Scientist: Which surface of the target does the binder cover?

Colleague: A mostly helical patch on a JAB domain-containing protein from Xanthomonas, where leucines and alanines lie among charged and polar side chains. The structures and binding effects we discuss are computed estimates, and only experiments could confirm them.

Scientist: The target sequence, which may be one domain of the protein, is: MGGLPIHSPDQAGSYLVARCAHLSHEVFGVVFLDNKHHILATEHLFSGTIDGCDVHPRVVAKRALDLNAVAVILFHNHPSGNPEPSEADRKVTQHLQEALGLLDIRVLDHLVIGGRQHTSLAARGWV

The starting design, a helical minibinder of 79 residues, is: MLSARERRRRRFIDMVYFFRDLLRESGGDDEEFIRRLLRLFRKQLKLYQPAEVADSYSFDELKRILENFRDEDVPKYEQ

A model of the two together, with the target as the first chain:
């Protein structure tokens, strides 16, 4: 999976469910991708409460540049098992799109993981 | 209430500070990172000034622009 490209929300979802399904706390992370959408790294960058103030675009940007990523997939989990995105999730996505866009780094999607389920913000037209 | 001109000025200022902070966090010892960052900054400058002006800056000059930038350097009215 690490060397294979990601082309769809279902591929990304399956990958992230496997990594997040057991977590008992909220984690926000980033899948960093190269120009062929191969995974360069998957990192849990923030934990605890998720809102616009707690996710720092500079941290994501620095890491993306260090890895030579040209695209990212955002993700976080809801320990409740409910994969429904919140308004805070949408706002964080917008903030990151704006900041990373200055660096020509595309946010392809944001996946909300709830147990063994996932919701793609891109499939909802919100990315 | 902000005018379209003032919103553009604020976007420019925010963009410059974003690049400045990334440059400061690099620590100054990763030449490849700095070069990539300055190329991206030049690309953003072209949205606000003629391309030949943005292309005329050396990397050292781009770095000095980021390091020395203040809000006062951007006029509130177009000259």
């Amino acid at each position: 999976m690490g060397g294979l490209p990601i082309h769809s929300p279902d591929q990304a979802g399956s990958y992230l469910v496997a990594r997040c399904a057991h977590l008992s706390h909220e984690v926000f992370g980033v899948v960093f991708l190269d120009n062929k959408h191969h995974i360069l790294a998957t990192e849990h960058l923030f934990s605890g409460t998720i809102d616009g103030c707690d996710v720092h675009p500079r941290v994501v940007a620095k890491r993306a540049l260090d890895l030579n990523a040209v695209a990212v997939i955002l993700f976080h989990n809801h320990p409740s098992g409910n994969p429904e995105p919140s308004e805070a999730d949408r706002k964080v996505t917008q903030h990151l799109q704006e900041a990373l866009g200055l660096l020509d780094i595309r946010v392809l999607d944001h996946l909300v993981i709830g147990g063994r389920q996932h919701t793609s913000l891109a499939a909802r037209g919100w990315v | 209430m902000l005018s379209a001109r003032e919103r553009r000025r604020r976007r420019f200022i925010d963009m410059v500070y974003f690049f400045r902070d990334l440059l400061r966090e690099s620590g100054g010892d990763d030449e490849e990172f700095i070069r990539r960052l300055l190329r991206l900054f030049r690309k953003q400058l072209k949205l606000y000034q003629p391309a030949e002006v943005a292309d005329s800056y050396s990397f050292d000059e781009l770095k000095r622009i980021l390091e020395n930038f203040r809000d006062e350097d951007v006029p509130k009215y177009e000259q």

What happens on changing the binder's phenylalanine 33 to glutamate, in helix 2?

Colleague: The modelled interaction gets much weaker, so the starting design remains the current lead. Phe33 rests against the target's Lys62 and Leu65, while the variant has no reliable placement. Glutamate might seem a good partner for lysine, but the position probably needs a nonpolar surface against the leucine and the lysine's hydrocarbon stem.

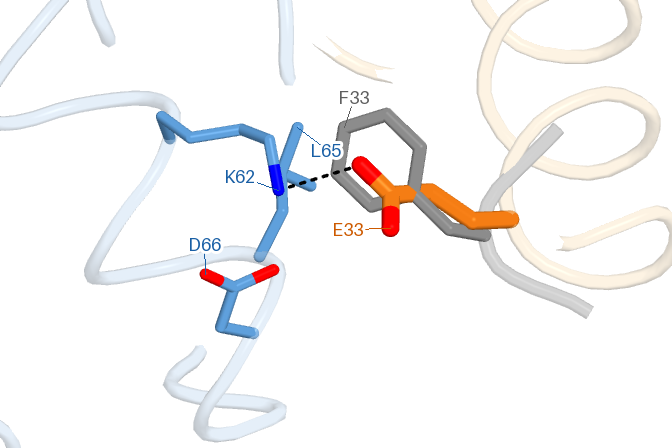
Phenylalanine 33 to glutamate, with the old side chain gray, the new one orange, and target residues Lys62, Leu65 and Asp66 blue. These views use one predicted model apiece and draw its polar contacts as dashes; the discussion ignores those that don't recur across predictions.

Scientist: What about leucine 23 to isoleucine in helix 1, with phenylalanine 59 to aspartate in helix 4?

Colleague: The pair is expected to help, and both edits enter the current lead. Neither position keeps steady contact with the target before or after, so their contacts don't explain the gain, and neither edit can be credited alone.

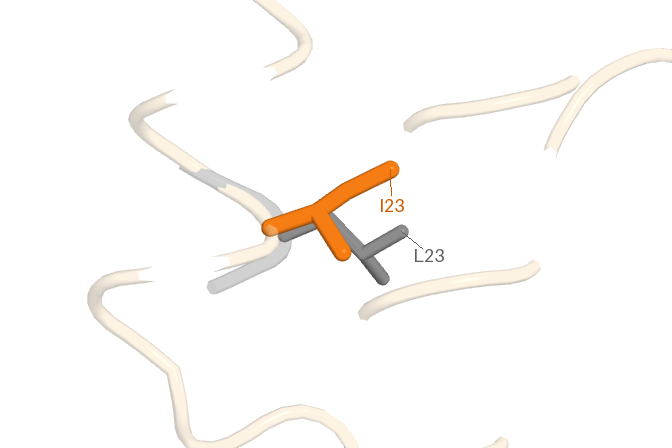
Leucine 23 to isoleucine, with no target residue near enough to draw.

Scientist: And phenylalanine 19 to isoleucine with leucine 22 to methionine, both in helix 1?

Colleague: That variant is strongly disfavored by the calculation and is dropped. In the current lead, Phe19 covers the target's Leu102 and Leu103, and Leu22 also meets Leu103. With the edits, the binder's position becomes uncertain. Both replacements are hydrophobic, which suggests that shape matters too at one or both sites.

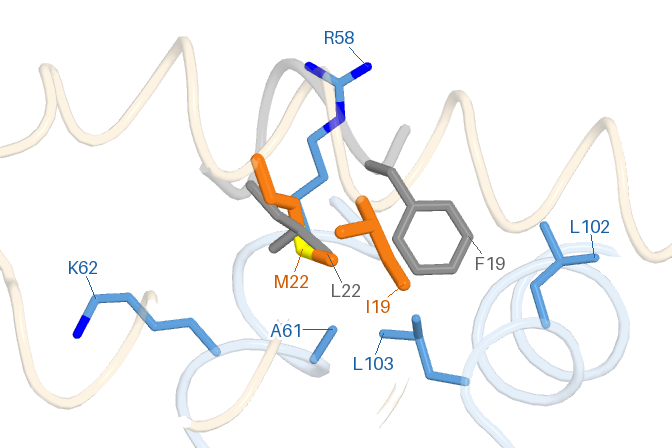
Leucine 22 to methionine and phenylalanine 19 to isoleucine, near target Arg58, Leu102 and Leu103.

Scientist: How does phenylalanine 18 to leucine fare, in the same helix?

Colleague: It is inferior by the score, so Phe18 stays. The ring spans the target's Arg58, Ala99, Leu102 and Leu103, whereas leucine reaches only Arg58 and Leu102. The binder's Phe19 also loses Leu102, and its Asp21 loses a salt bridge to Arg58. The broad ring may help seat its neighbours.

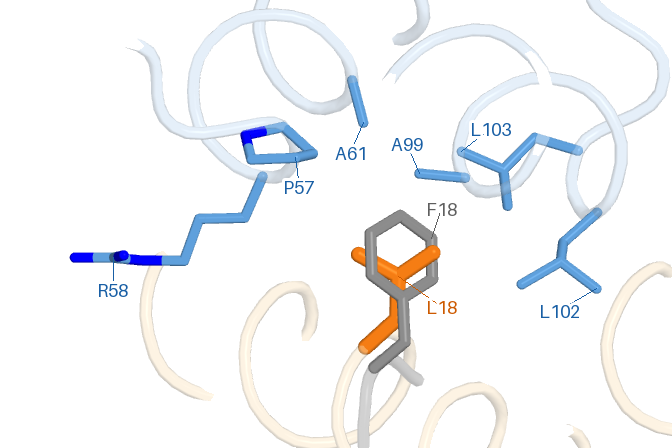
Phenylalanine 18 to leucine, near target Arg58, Ala99, Leu102 and Leu103.

Scientist: In helix 2, what about arginine 36 to tyrosine with lysine 43 to glutamate?

Colleague: Together they are expected to hurt badly, and neither is kept. Arg36 hydrogen-bonds to the target's Asn68 and the backbone of Leu65, while Lys43 forms a salt bridge with the target's Asp104. No dependable arrangement emerges for the variant. Tyrosine probably cannot replace arginine's several hydrogen-bond donors, and glutamate may repel Asp104, but the effects can't be separated.

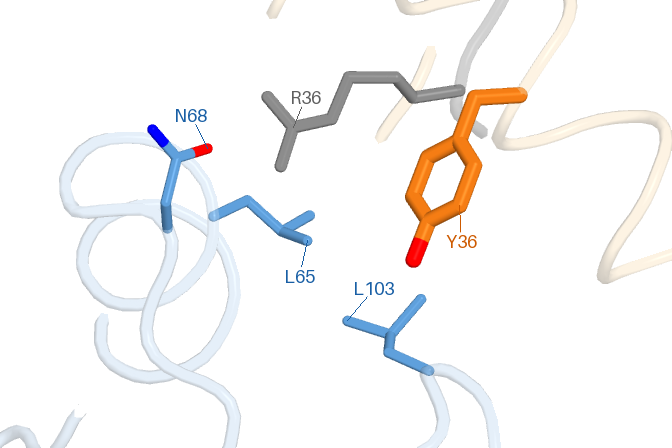
Arginine 36 to tyrosine, near target Leu65, Asn68 and Leu103.

Scientist: Suppose we change leucine 22 to phenylalanine and, in helix 2, leucine 37 to tryptophan?

Colleague: The calculation heavily disfavors that, and both leucines stay. Leu22 sits against the target's Leu103, and Leu37 only grazes Leu65 and Leu103. The variant can't be placed with confidence. The larger rings might crowd the interface or disturb the packing between the binder's own helices.

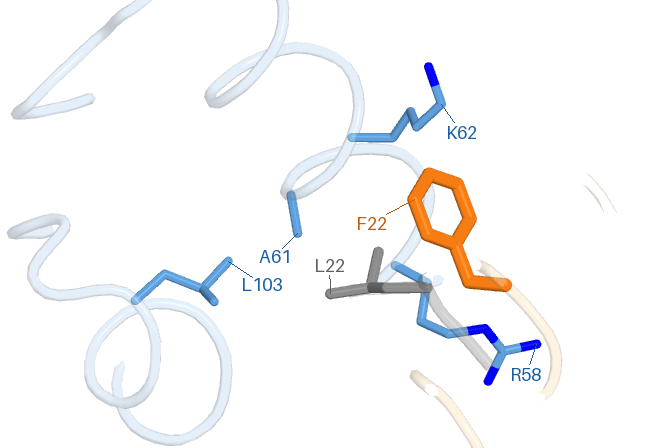
Leucine 22 to phenylalanine, with the variant laid onto the earlier design's pose, near target Arg58, Ala61, Lys62 and Leu103.

Scientist: What does lysine 43 to arginine do?

Colleague: The modelled interaction gets weaker, so lysine is retained. Either residue makes the salt bridge to the target's Asp104, leaving the loss unexplained by the contacts. Positive charge alone apparently doesn't make the two interchangeable here.

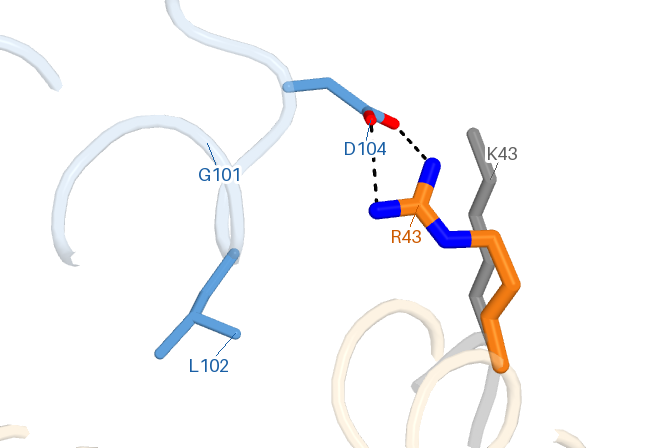
Lysine 43 to arginine, near target Gly101, Leu102 and Asp104.

Scientist: And proline 75 to serine, in helix 5?

Colleague: This variant is superior by the score and becomes the current lead. Neither residue has a lasting contact with the target. Proline lacks the backbone amide hydrogen that helices use for hydrogen bonding, so serine may let this helix form more regularly, though that is an inference.

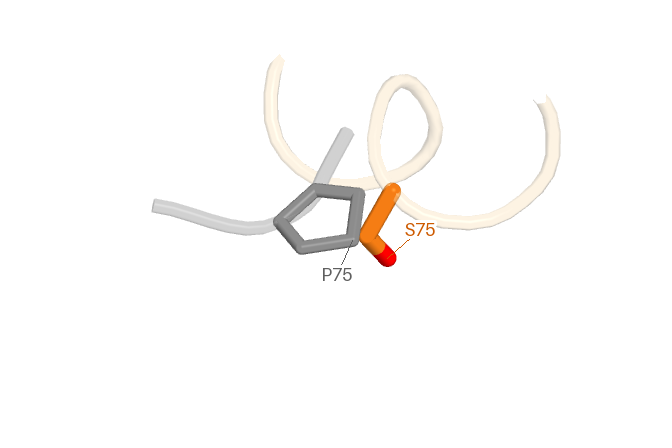
Proline 75 to serine, with no target residue close enough to show.

Scientist: Back in helix 1, what about methionine 15 to serine?

Colleague: That is expected to hurt, and Met15 stays. Both side chains touch the target's Leu102, but serine is short and polar, and probably covers the leucine less well than methionine's long nonpolar chain.

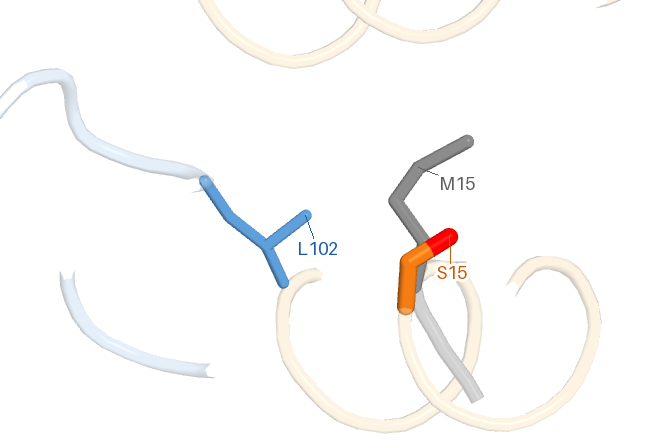
Methionine 15 to serine, beside target Leu102.

Scientist: How about aspartate 21 to glycine, further along that helix?

Colleague: The calculation favors it, so Gly21 joins the current lead. Asp21 lies against the target's Arg58 and forms a salt bridge with it, while glycine hardly reaches that arginine. Giving up a salt bridge and putting glycine in a helix would usually look costly, and the contacts don't account for the gain.

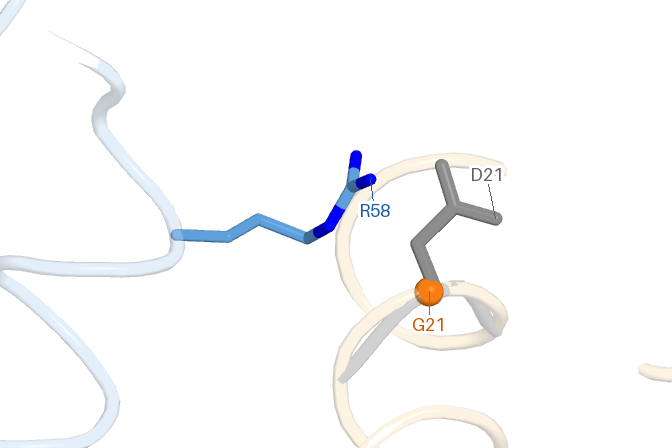
Aspartate 21 to glycine, beside target Arg58.

Scientist: What comes of leucine 47 to lysine, in helix 2?

Colleague: The modelled interaction is essentially unchanged, and the edit isn't carried forward. Neither residue consistently touches the target, which may be why a charge is tolerated in place of a nonpolar group.

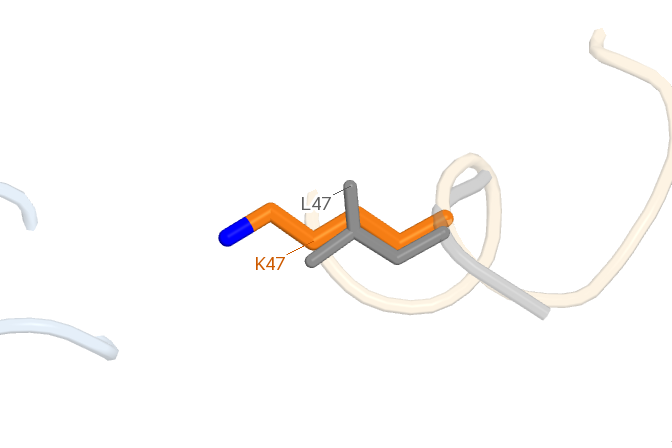
Leucine 47 to lysine, with no target residue within drawing range.

Scientist: And phenylalanine 12 to histidine in helix 1, with leucine 40 to alanine in helix 2?

Colleague: By the score, the pair is inferior, so the current lead stands. Position 12 has no stable target contact either way. Leu40 presses against the target's Leu103, whereas alanine only brushes Leu102 and Leu103. The binder's Leu22 also trades Leu103 for the target's Ala61. Poorer coverage of Leu103 is a plausible cause, although the histidine may contribute.

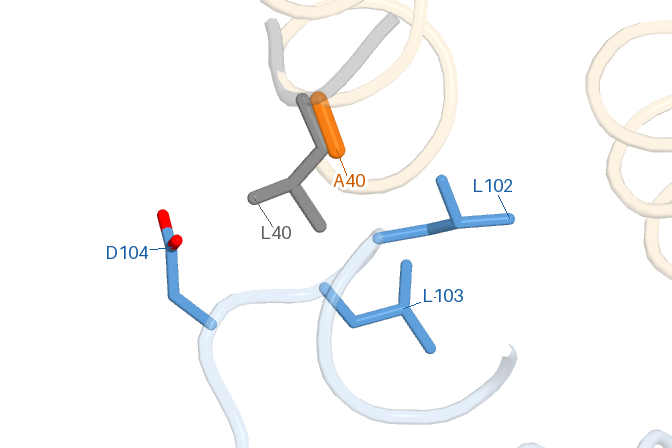
Leucine 40 to alanine, near target Leu102, Leu103 and Asp104.

Scientist: What about alanine 4 to proline with glutamate 25 to alanine, both in helix 1?

Colleague: The combination is disfavored by the calculation and set aside. Position 4 doesn't steadily engage the target in either form. Glu25 lies along the target's Arg58 and pairs with its charge, while alanine touches the target's Lys62 instead. The lost salt bridge could matter, but this variant alone can't assign the cause.

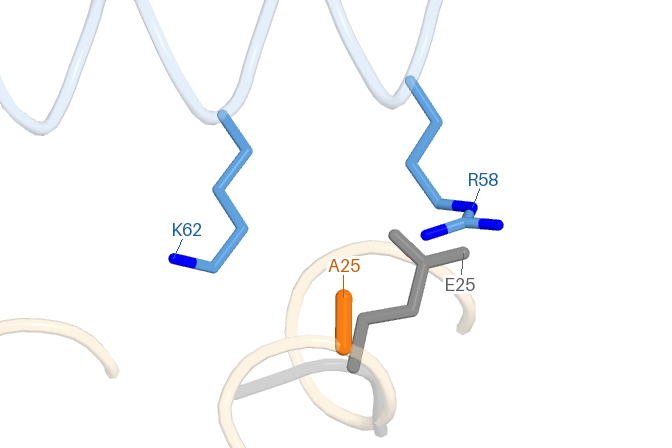
Glutamate 25 to alanine, near target Arg58 and Lys62.

Scientist: How do phenylalanine 18 to tryptophan and leucine 37 to valine fare together?

Colleague: The modelled interaction gets far weaker, and neither is adopted. Phe18 now touches the target's Pro57, Arg58, Ala61, Ala99, Leu102 and Leu103, and tryptophan keeps all but Leu103. At position 37, valine retains a faint touch on the target's Leu65 but loses the one on Leu103. The binder's Phe19 also loses Leu102. One or both edits seem to spoil the fit over those adjacent leucines.

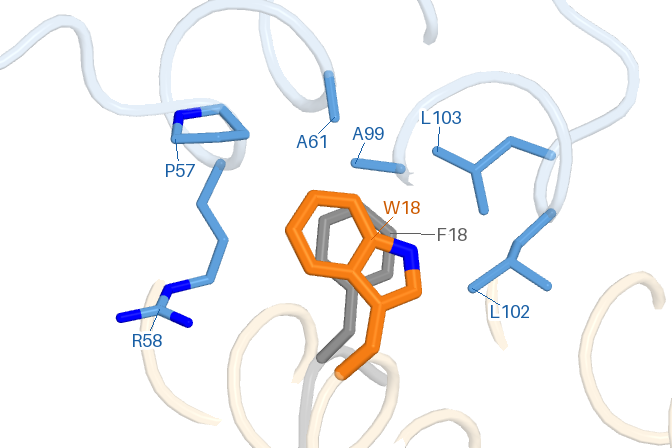
Phenylalanine 18 to tryptophan, near target Pro57, Arg58, Ala61, Ala99, Leu102 and Leu103.

Scientist: What does alanine 4 to proline do alone?

Colleague: It is about level by the score, so Ala4 stays. Again, neither residue holds a target contact. Proline is often tolerated near the start of a helix, which may apply here. This points to the edit at position 25 as the source of the earlier pair's loss.

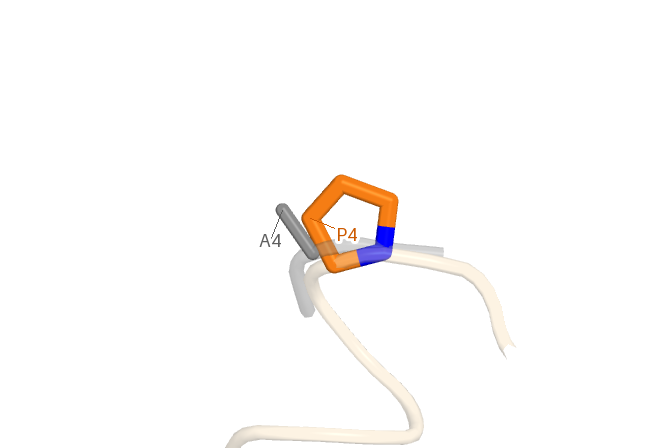
Alanine 4 to proline, with no target residue near enough to draw.

Scientist: And leucine 22 to tyrosine with arginine 36 to leucine?

Colleague: That is expected to hurt greatly, and the current lead is kept. Leu22 nestles against the target's Arg58 and Leu103, and Arg36 hydrogen-bonds to Asn68 and the Leu65 backbone. The variant yields no trustworthy binding geometry. A leucine side chain cannot make those bonds, and tyrosine may be too bulky, so either edit could be responsible.

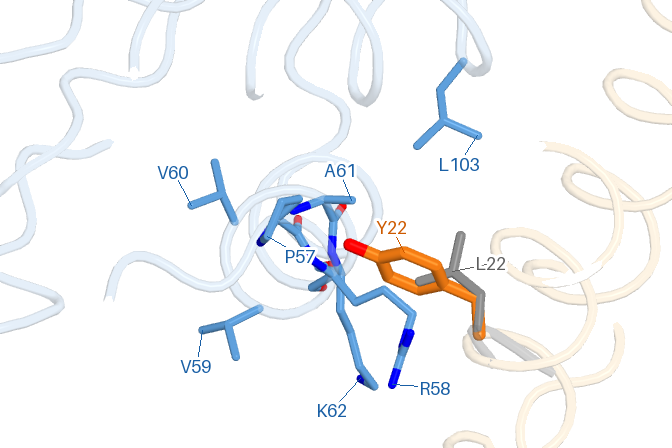
Leucine 22 to tyrosine, with the variant laid onto the earlier design's pose, near target Arg58, Ala61, Lys62 and Leu103.

Scientist: What about glutamate 25 to alanine by itself?

Colleague: It is inferior by the score, so Glu25 remains. The packing and salt bridge with the target's Arg58 again give way to a contact with Lys62. With the edit isolated, it appears that a small nonpolar contact doesn't make up for the charged partnership.

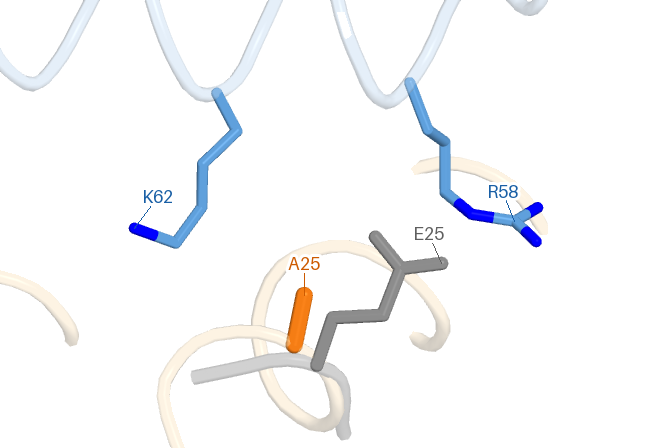
Glutamate 25 to alanine, beside target Arg58 and Lys62.

Scientist: And glutamate 25 to proline?

Colleague: The calculation disfavors this too, and it is discarded. Proline loses glutamate's hold on Arg58 and gains no steady partner. It may also strain the helix, but losing the Arg58 interaction would explain both replacements.

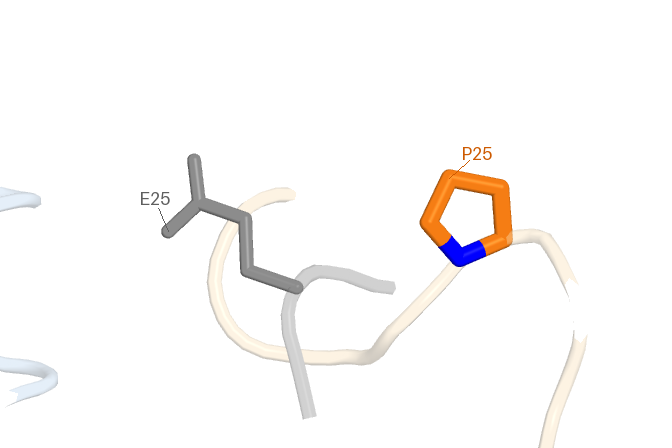
Glutamate 25 to proline, with the old binder laid onto the new pose and no target residue close enough to draw.

Scientist: What happens with aspartate 60 to alanine, in helix 4?

Colleague: It is expected to make little difference, and Asp60 stays. Neither residue is in regular contact with the target, so this charge probably matters little to the interface.

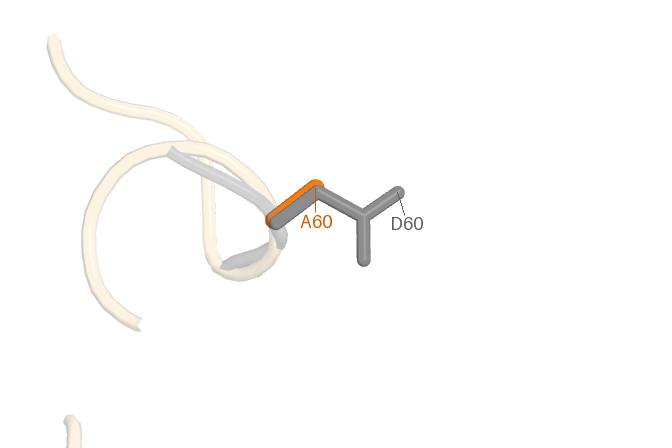
Aspartate 60 to alanine, with no target residue close enough to show.

Scientist: Which design comes out best overall?

Colleague: The one carrying leucine 23 to isoleucine, phenylalanine 59 to aspartate, proline 75 to serine and aspartate 21 to glycine. It is far superior to the start by the score, and its interface is predicted with confidence. Its sequence is: MLSARERRRRRFIDMVYFFRGLIRESGGDDEEFIRRLLRLFRKQLKLYQPAEVADSYSDDELKRILENFRDEDVSKYEQ

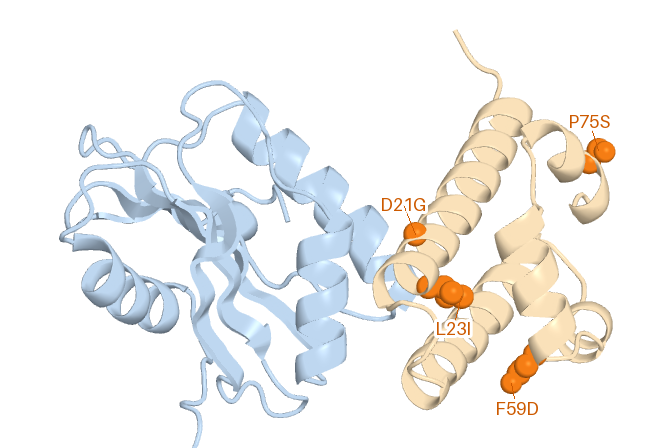
The whole final complex, with the target pale blue, the binder pale orange and the side chains that differ from the start as orange spheres.

Scientist: So what does this target want from a binder?

Colleague: The predictions favor closely fitted, mostly nonpolar cover over the target's Leu102 and Leu103, supplied by the binder's Met15, Phe18, Phe19, Leu22 and Leu40, with Gln44 alongside and Phe33 on the target's Leu65. Single edits support a long nonpolar chain at 15 and phenylalanine at 18 and 33. The evidence for keeping Phe19, Leu22 and Leu40 comes only from paired edits.

Around that core, they favor an acidic Glu25 for the target's Arg58, Lys43 for its Asp104 and, again from paired edits, Arg36 donating hydrogen bonds to its Asn68 and Leu65 backbone. Not every salt bridge needs keeping, since glycine is preferred to aspartate at 21, and positions outside the interface can bring gains. The calculation argues against shrinking the core side chains, putting an acidic residue at 33, removing the charge at 25, swapping lysine for arginine at 43, or combining edits that put bulkier rings at 18 or 22.